# Substitutions in a nanobody against an anti-sigma factor antagonist

The target is an anti-sigma factor antagonist from Actinomycetes.

Target sequence: MELSLSTYDSGDHTVLEVGGEVDVYTAPRLREKLVELVEQGSRHVVVDLSRVEFLDSTGLGVLVGALKRLRAVNGTFGLVCSHERLLKIFRITALDRVFSLYDSVAAATAADGDPKAPGSYGTDADPKAPKA

Starting nanobody, numbered sequentially along the chain: QVQLQESGGGLVQAGGSLRVSCAASGRTSGGFSAAWFRQAPGKEREFLAAMGVFGFTHYGDSVRGRFTISRDYAKNSVDLQLDGLRPEDTAVYYCAAVFLRPGQSLLDVDEYWGQGTQVTVSS

Predicted complex (target, then binder):
């Protein structure tokens, strides 16, 4: 199955629209695109998953890698997700604390972080686990 | 077929500790994401803590600093250590899990819930 990737700018945000299937065969193309955006100077990246039809653990790993890459350059990384099943899975797995999740591109580009769940994400330490 | 079993509830004095366990059985390969919730009579179900397959954890505000989530790979379980228990912690404690298999889309994954384990904290 095919993977479709397209980008556009919205202010200082780069929006990557992802459609189709993200699996072991297509994930390298997604990873390469996200690396390219950061190398070209994008610092506020939004990945729109609204048209994704398949996303497995390999695809999740690519998204986690992109988040870490954006953190390393003091950027932001947000996900637009409108699939109710995927949102429920993110909540159970605590991935909603790993990623900034938005229900629309407009919401994602209006804020660098989610005020409802600002999260302790973005550090190596869990804020609920005190440091020695 | 995947099944979740909670255990470790019971009666304990205020200030005491319990460890509740969420064990998964069936077609699991040791990697699952799980979250703990609780529900007291007449109240909404409340999120307590979650542990994902990437090692991330999160705690609800009401239990921050008192409860610790951990994974036991040998028993294929996600456990919640309940310390500093108070009478208001009295509830049925539930776990929910998602099993992430290679080549399976998250869009097709179902959540699983256990039957619950009662925790009662006396004053």
């Amino acid at each position: 199955m095919e993977l479709s990737l397209s980008t556009y700018d919205s202010g200082d945000h780069t929006v990557l629209e992802v459609g189709g299937e993200v699996d072991v065969y297509t994930a390298p193309r997604l990873r390469e695109k996200l690396v390219e955006l950061v190398e070209q100077g994008s610092r506020h990246v939004v990945v729109d998953l609204s048209r994704v039809e398949f996303l497995d653990s390999t695809g999740l790993g690519v998204l986690v890698g992109a988040l870490k890459r954006l953190r390393a350059v003091n950027g932001t990384f947000g996900l637009v997700c409108s699939h109710e099943r995927l949102l429920k899975i993110f909540r159970i797995t605590a991935l909603d604390r790993v990623f900034s999740l938005y229900d629309s591109v407009a919401a994602a580009t209006a804020a660098d972080g989610d005020p409802k769940a600002p999260g302790s994400y973005g550090t190596d330490a869990d804020p609920k686990a005190p440091k020695a | 077929q995947v099944q979740l079993q909670e255990s470790g509830g019971g009666l304990v004095q205020a200030g005491g500790s319990l460890r509740v366990s969420c064990a998964a059985s069936g077609r699991t390969s040791g990697g699952f994401s799980a979250a703990w919730f609780r529900q007291a009579p007449g109240k909404e179900r409340e999120f307590l803590a979650a542990m994902g397959v990437f090692g991330f954890t999160h705690y609800g505000d009401s239990v921050r600093g008192r409860f610790t989530i951990s994974r036991d790979y040998a028993k294929n379980s996600v456990d919640l250590q309940l310390d500093g228990l108070r009478p208001e912690d009295t509830a049925v404690y539930y776990c929910a899990a998602v099993f992430l298999r290679p080549g399976q889309s998250l869009l097709d994954v179902d959540e699983y819930w256990g039957q619950g384990t009662q925790v009662t904290v006396s004053s």

All structures here are computed, so every effect on binding is a prediction rather than a measurement.

## Trial 1: A35Y

The A35Y variant is predicted to bind far more weakly than the reference, the best design so far and here the starting nanobody. Ala35, in CDR1, rests against Ile92 on a target helix. With tyrosine, no reliable binding arrangement emerges, which suggests that the space fits a methyl group but not an aromatic ring.

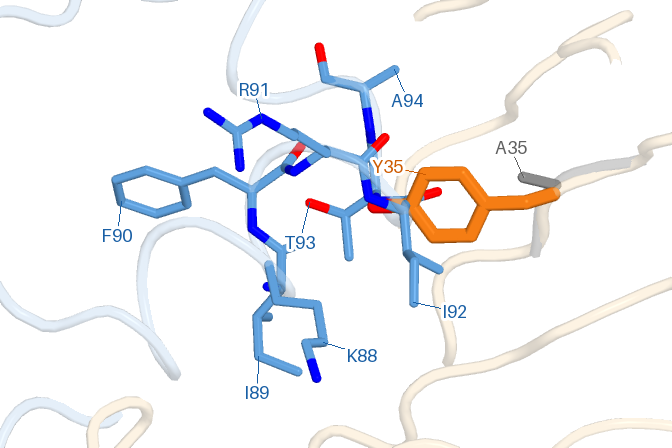
A35Y laid onto the earlier pose near target Ile92, with the old side chain gray, the new one orange and target residues blue. Throughout, dashed lines are the polar contacts of just the one model drawn; the text counts only contacts that most of the models share.

## Trial 2: H58D/E111N

Relative to the reference, H58D/E111N is predicted to favor complex formation. In CDR2, Asp58 still lies against target Arg97 and replaces the histidine's hydrogen bond with a salt bridge. In CDR3, Asn111 keeps the contact with target Ile92 and adds a hydrogen bond to Asp126, an acidic partner that may suit an amide better than a glutamate. The binder's framework also gains contacts with target Arg91, Pro130 and Ala132. Neither substitution can be credited alone, and both are carried forward.

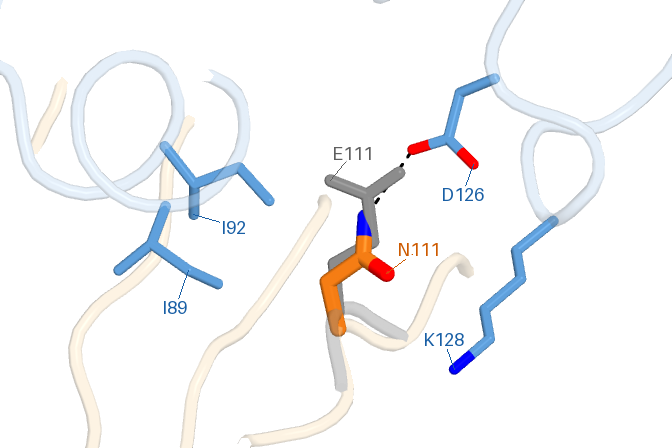
E111N near target Ile92 and Asp126, with the old binder laid onto the new pose.

## Trial 3: D58A/L107H

Upon D58A/L107H, the modeled complex forms much less readily. Ala58 gives up the salt bridge and only grazes target Arg97 and Val98. In CDR3, Leu107 lies against target Val52, Glu53, Phe54, His83 and Leu86. Histidine keeps Phe54 and Leu86 and makes hydrogen bonds with Leu55 and Arg85, but leaves the rest of this patch. Either substitution could account for the loss, and neither is kept.

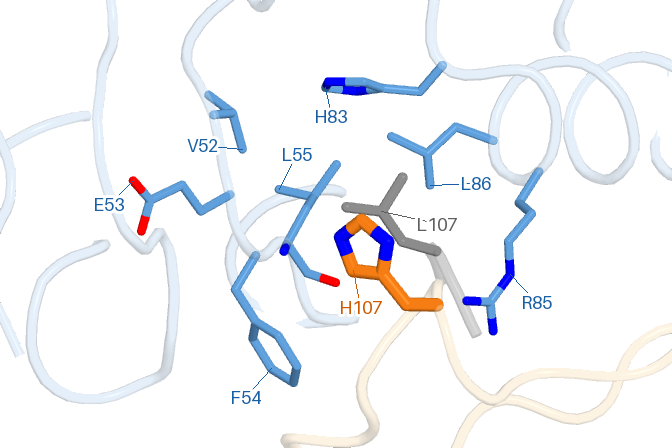
L107H among target Val52, Phe54, Leu55, His83 and Leu86.

## Trial 4: L107D

Variant L107D shows a loss in predicted affinity. Asp107 forms a salt bridge with target Arg85 but abandons all of the leucine's packing, and the binder also loses contacts with Arg91 and Ala94. An exposed ion pair probably cannot repay the loss of buried nonpolar surface. Leu107 stays.

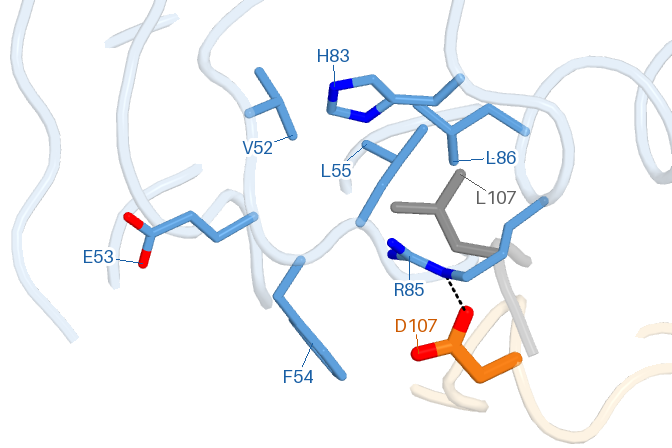
L107D beside target Val52, His83, Arg85 and Leu86.

## Trial 5: S105F

If S105F is made, the binder is expected to bind far worse. Ser105, in CDR3, sits against target Phe54 and hydrogen bonds to the backbone of Leu55. Phenylalanine has no hydroxyl for that bond and needs much more room, and the variant finds no dependable placement on the target. The reference stands.

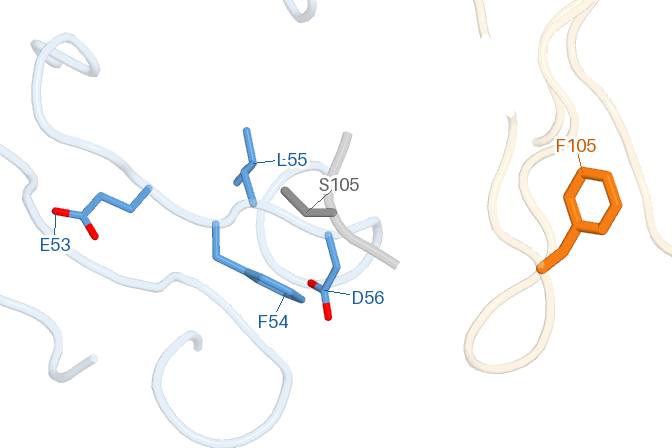
S105F laid onto the earlier pose beside target Phe54 and Leu55.

## Trial 6: S105R

Predicted binding, given S105R, drops sharply. Arg105 still touches target Phe54, but the hydrogen bond to Leu55 disappears, and the binder's Leu107 slips off target Val52 and Phe54. Arginine is a capable donor, yet it is probably too long to reach a backbone so close by. Ser105 is retained.

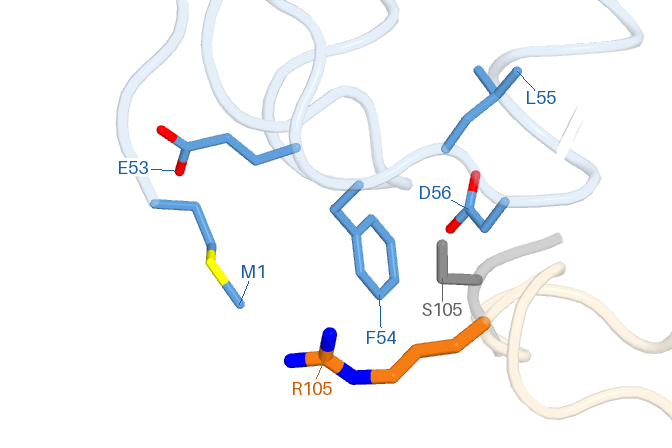
S105R near target Glu53, Phe54 and Leu55.

## Trial 7: P102F

The P102F variant is expected to bind much more weakly than the reference. Pro102, in CDR3, has no consistent contact with the target, yet replacing it leaves the complex without a reliable model. Contacts do not explain this result, though the proline ring may help shape the loop. The substitution is dropped.

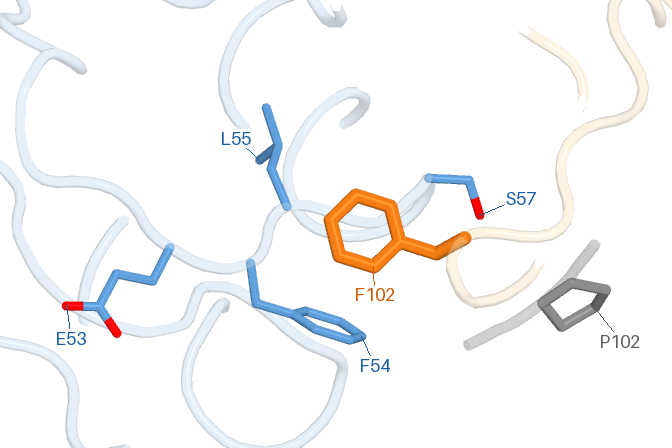
P102F laid onto the earlier pose, with target Phe54, Leu55 and Ser57.

## Trial 8: A35G/F54Y

Relative to the reference, A35G/F54Y seems to disfavor the modeled complex. Gly35, lacking the methyl group, scarcely reaches target Ile92. In CDR2, the binder's Phe54 lies on a target helix at Leu60, Gly61 and Val64. Tyrosine keeps Leu60 and hydrogen bonds to the Ser57 backbone, but leaves Gly61 and Val64. Both substitutions give up nonpolar contact, so either may be responsible, and neither is carried forward.

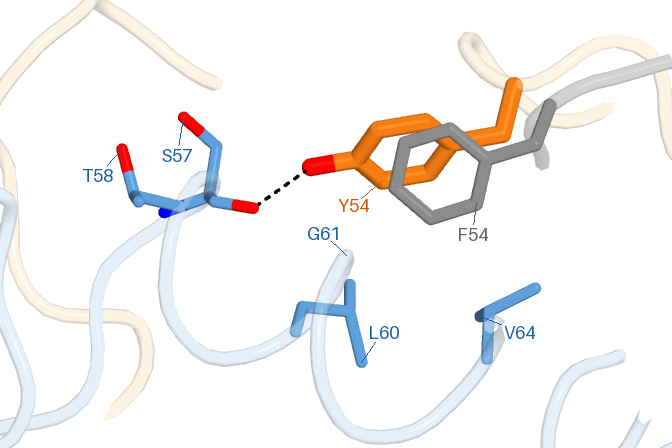
F54Y against target Ser57, Leu60, Gly61 and Val64.

## Trial 9: F56Y/L107A

Upon F56Y/L107A, the complex is predicted to form far less readily. Phe56, in CDR2, sits among target Val64, Leu95 and Val98, where an added hydroxyl could be costly to bury. Alanine at 107 is likely too short to cover the leucine's patch. No trustworthy arrangement results, and the effects cannot be separated. The reference is unchanged.

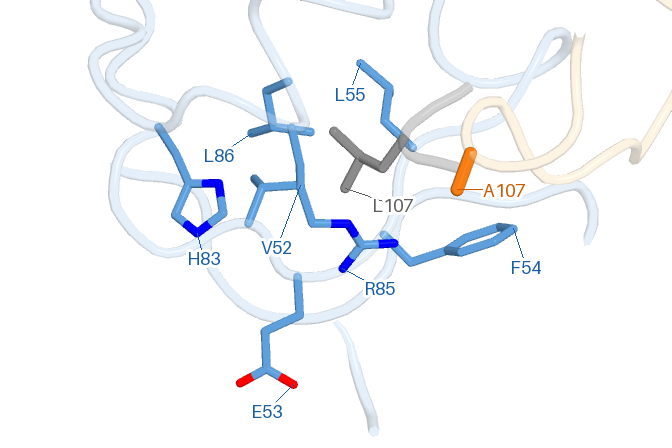
L107A with target Val52, Glu53, Phe54, His83 and Leu86.

## Trial 10: D58S

Variant D58S brings a gain in computed affinity. Ser58 remains against target Arg97 without the salt bridge, while the backbone of neighboring Tyr59 gains a hydrogen bond to that arginine. The binder's Ser33 now reaches target Ile92, and its Phe54 reaches Leu95. A small, neutral side chain may let CDR2 settle more favorably, and the ion pair appears dispensable. This variant becomes the reference.

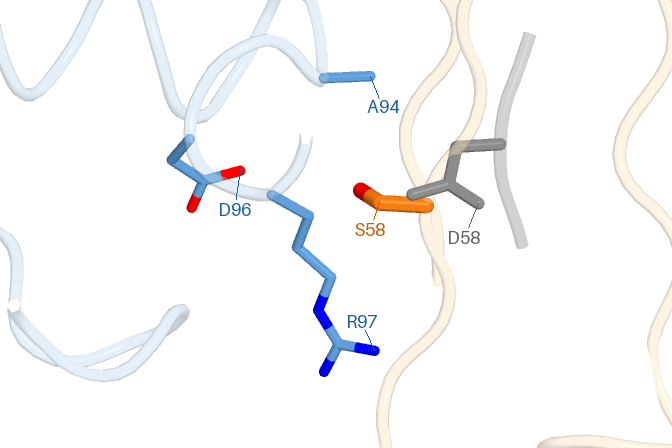
D58S beside target Ala94, Asp96 and Arg97.

## Trial 11: L107H

If L107H is made alone, the binder is expected to bind much worse. His107 touches target Phe54 and Leu86 and hydrogen bonds through its backbone to Arg85, but leaves Val52, Glu53 and His83. The binder's Val98 also loses target Ile89. A flat, polar ring apparently fits this patch poorly, which could be enough to explain trial 3. Leu107 is kept.

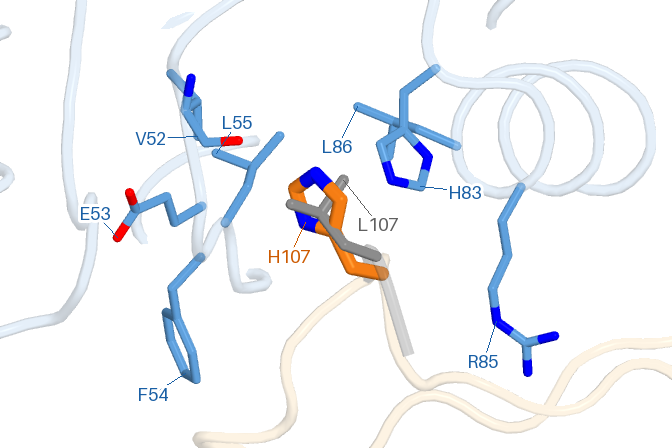
L107H near target Val52, Phe54, His83, Arg85 and Leu86.

## Trial 12: F54L/L106V

Modeled binding, given F54L/L106V, drops. The binder's Leu54 makes no lasting contact where phenylalanine covers target Leu60, Gly61, Val64 and Leu95. In CDR3, Val106 preserves the main-chain hydrogen bond with target Leu55 and still touches Leu86, but loses Asp56, Leu60 and Ile89. Both replacements are hydrophobic but smaller, so reach probably matters, though their shares are unknown. Neither is adopted.

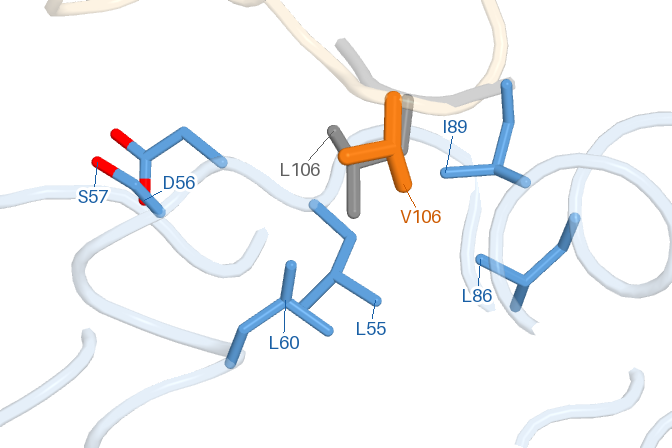
L106V among target Leu55, Asp56, Leu60, Leu86 and Ile89.

## Trial 13: L107G

The L107G variant is predicted to show far weaker binding than the reference. Gly107 offers only a backbone hydrogen bond to target Arg85. The binder also loses the Ser105 hydrogen bond to Leu55 and the Asp110 salt bridge with Arg85, suggesting that the leucine helps seat the surrounding loop. The reference holds.

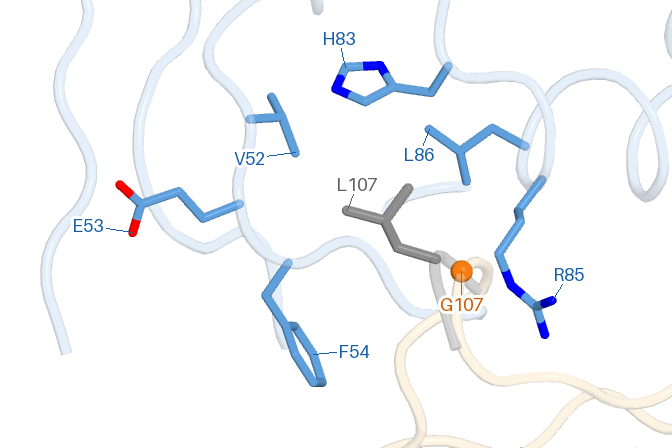
L107G beside target Val52, His83, Arg85 and Leu86.

## Trial 14: S105Y

Relative to the reference, S105Y is predicted to strongly disfavor complex formation. Tyr105 touches target Phe54 and reaches out to hydrogen bond with Asp23, but the bond to the Leu55 backbone is gone, as is that between the binder's Gly103 and target Asp56. Like phenylalanine and arginine, tyrosine seems too large to take over the serine's close interaction. Ser105 remains.

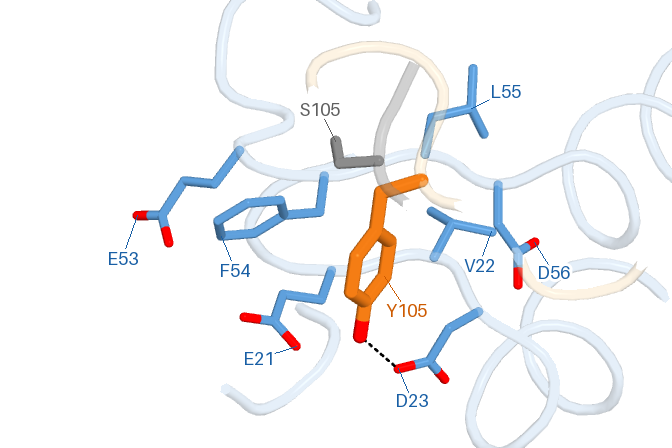
S105Y near target Asp23, Phe54 and Leu55.

## Trial 15: N111I

Upon N111I, the modeled complex forms more readily. Asn111 touches target Ile92 and hydrogen bonds to Asp126. Isoleucine gives up that bond and spreads along the helix over Arg85, Lys88, Ile89 and Ile92, where the isoleucines and the aliphatic stems of the basic residues suit a nonpolar partner. The binder's Ala50 also gains Ile92. The added packing appears to outweigh both the lost hydrogen bond and the loss of the binder's Asp110 salt bridge with Arg85. Ile111 is carried forward.

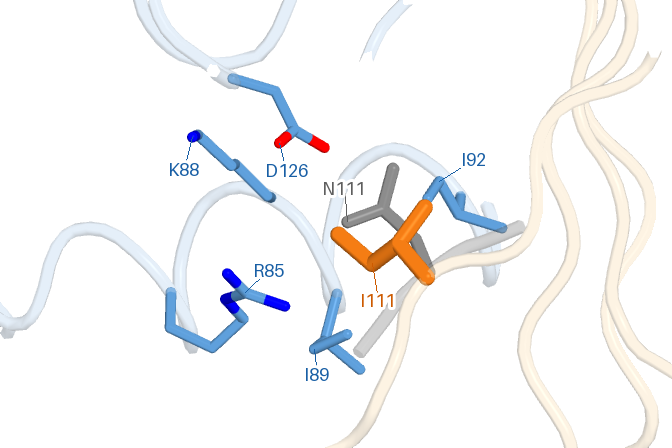
N111I with target Arg85, Lys88, Ile89, Ile92 and Asp126.

## What the target wants from a binder

The best design is the starting nanobody with H58S/E111I. Its interface is modeled with confidence, and it is predicted to bind far better than the start.

Final sequence: QVQLQESGGGLVQAGGSLRVSCAASGRTSGGFSAAWFRQAPGKEREFLAAMGVFGFTSYGDSVRGRFTISRDYAKNSVDLQLDGLRPEDTAVYYCAAVFLRPGQSLLDVDIYWGQGTQVTVSS

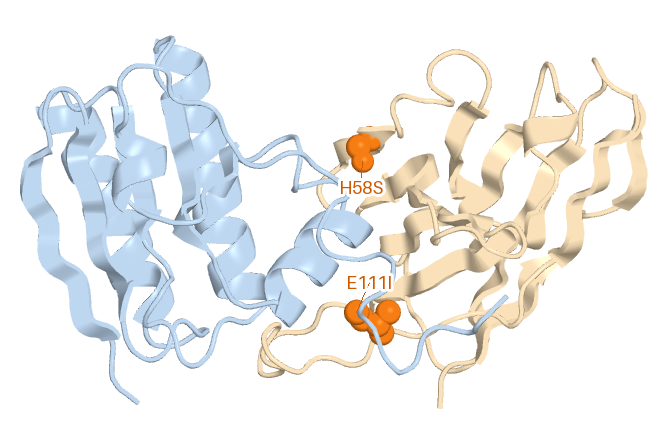
The final complex, with the target pale blue, the binder pale orange and the side chains that differ from the start as orange spheres.

The predictions favor well-fitted nonpolar side chains. In CDR3, Leu107 covers target Val52, Glu53, His83 and Leu86, and histidine, aspartate and glycine all fare worse there. Isoleucine suits position 111, joining the binder's Val98 on target Ile89 and Ile92. The binder's Phe54, Phe56 and Leu106 cover the surface around target Leu60, Val64 and Leu95, although they are tested only in paired substitutions.

Elsewhere the predictions favor small residues: alanine at 35 against target Ile92, serine at 58 beside Arg97, and serine at 105 to bond with the Leu55 backbone. Proline is preferred to phenylalanine at 102, despite making no steady contact.

The models argue against bulk at 35 and 105, and against trading nonpolar packing for a new hydrogen bond or salt bridge. On this target, close fit appears to count for more than charge pairing.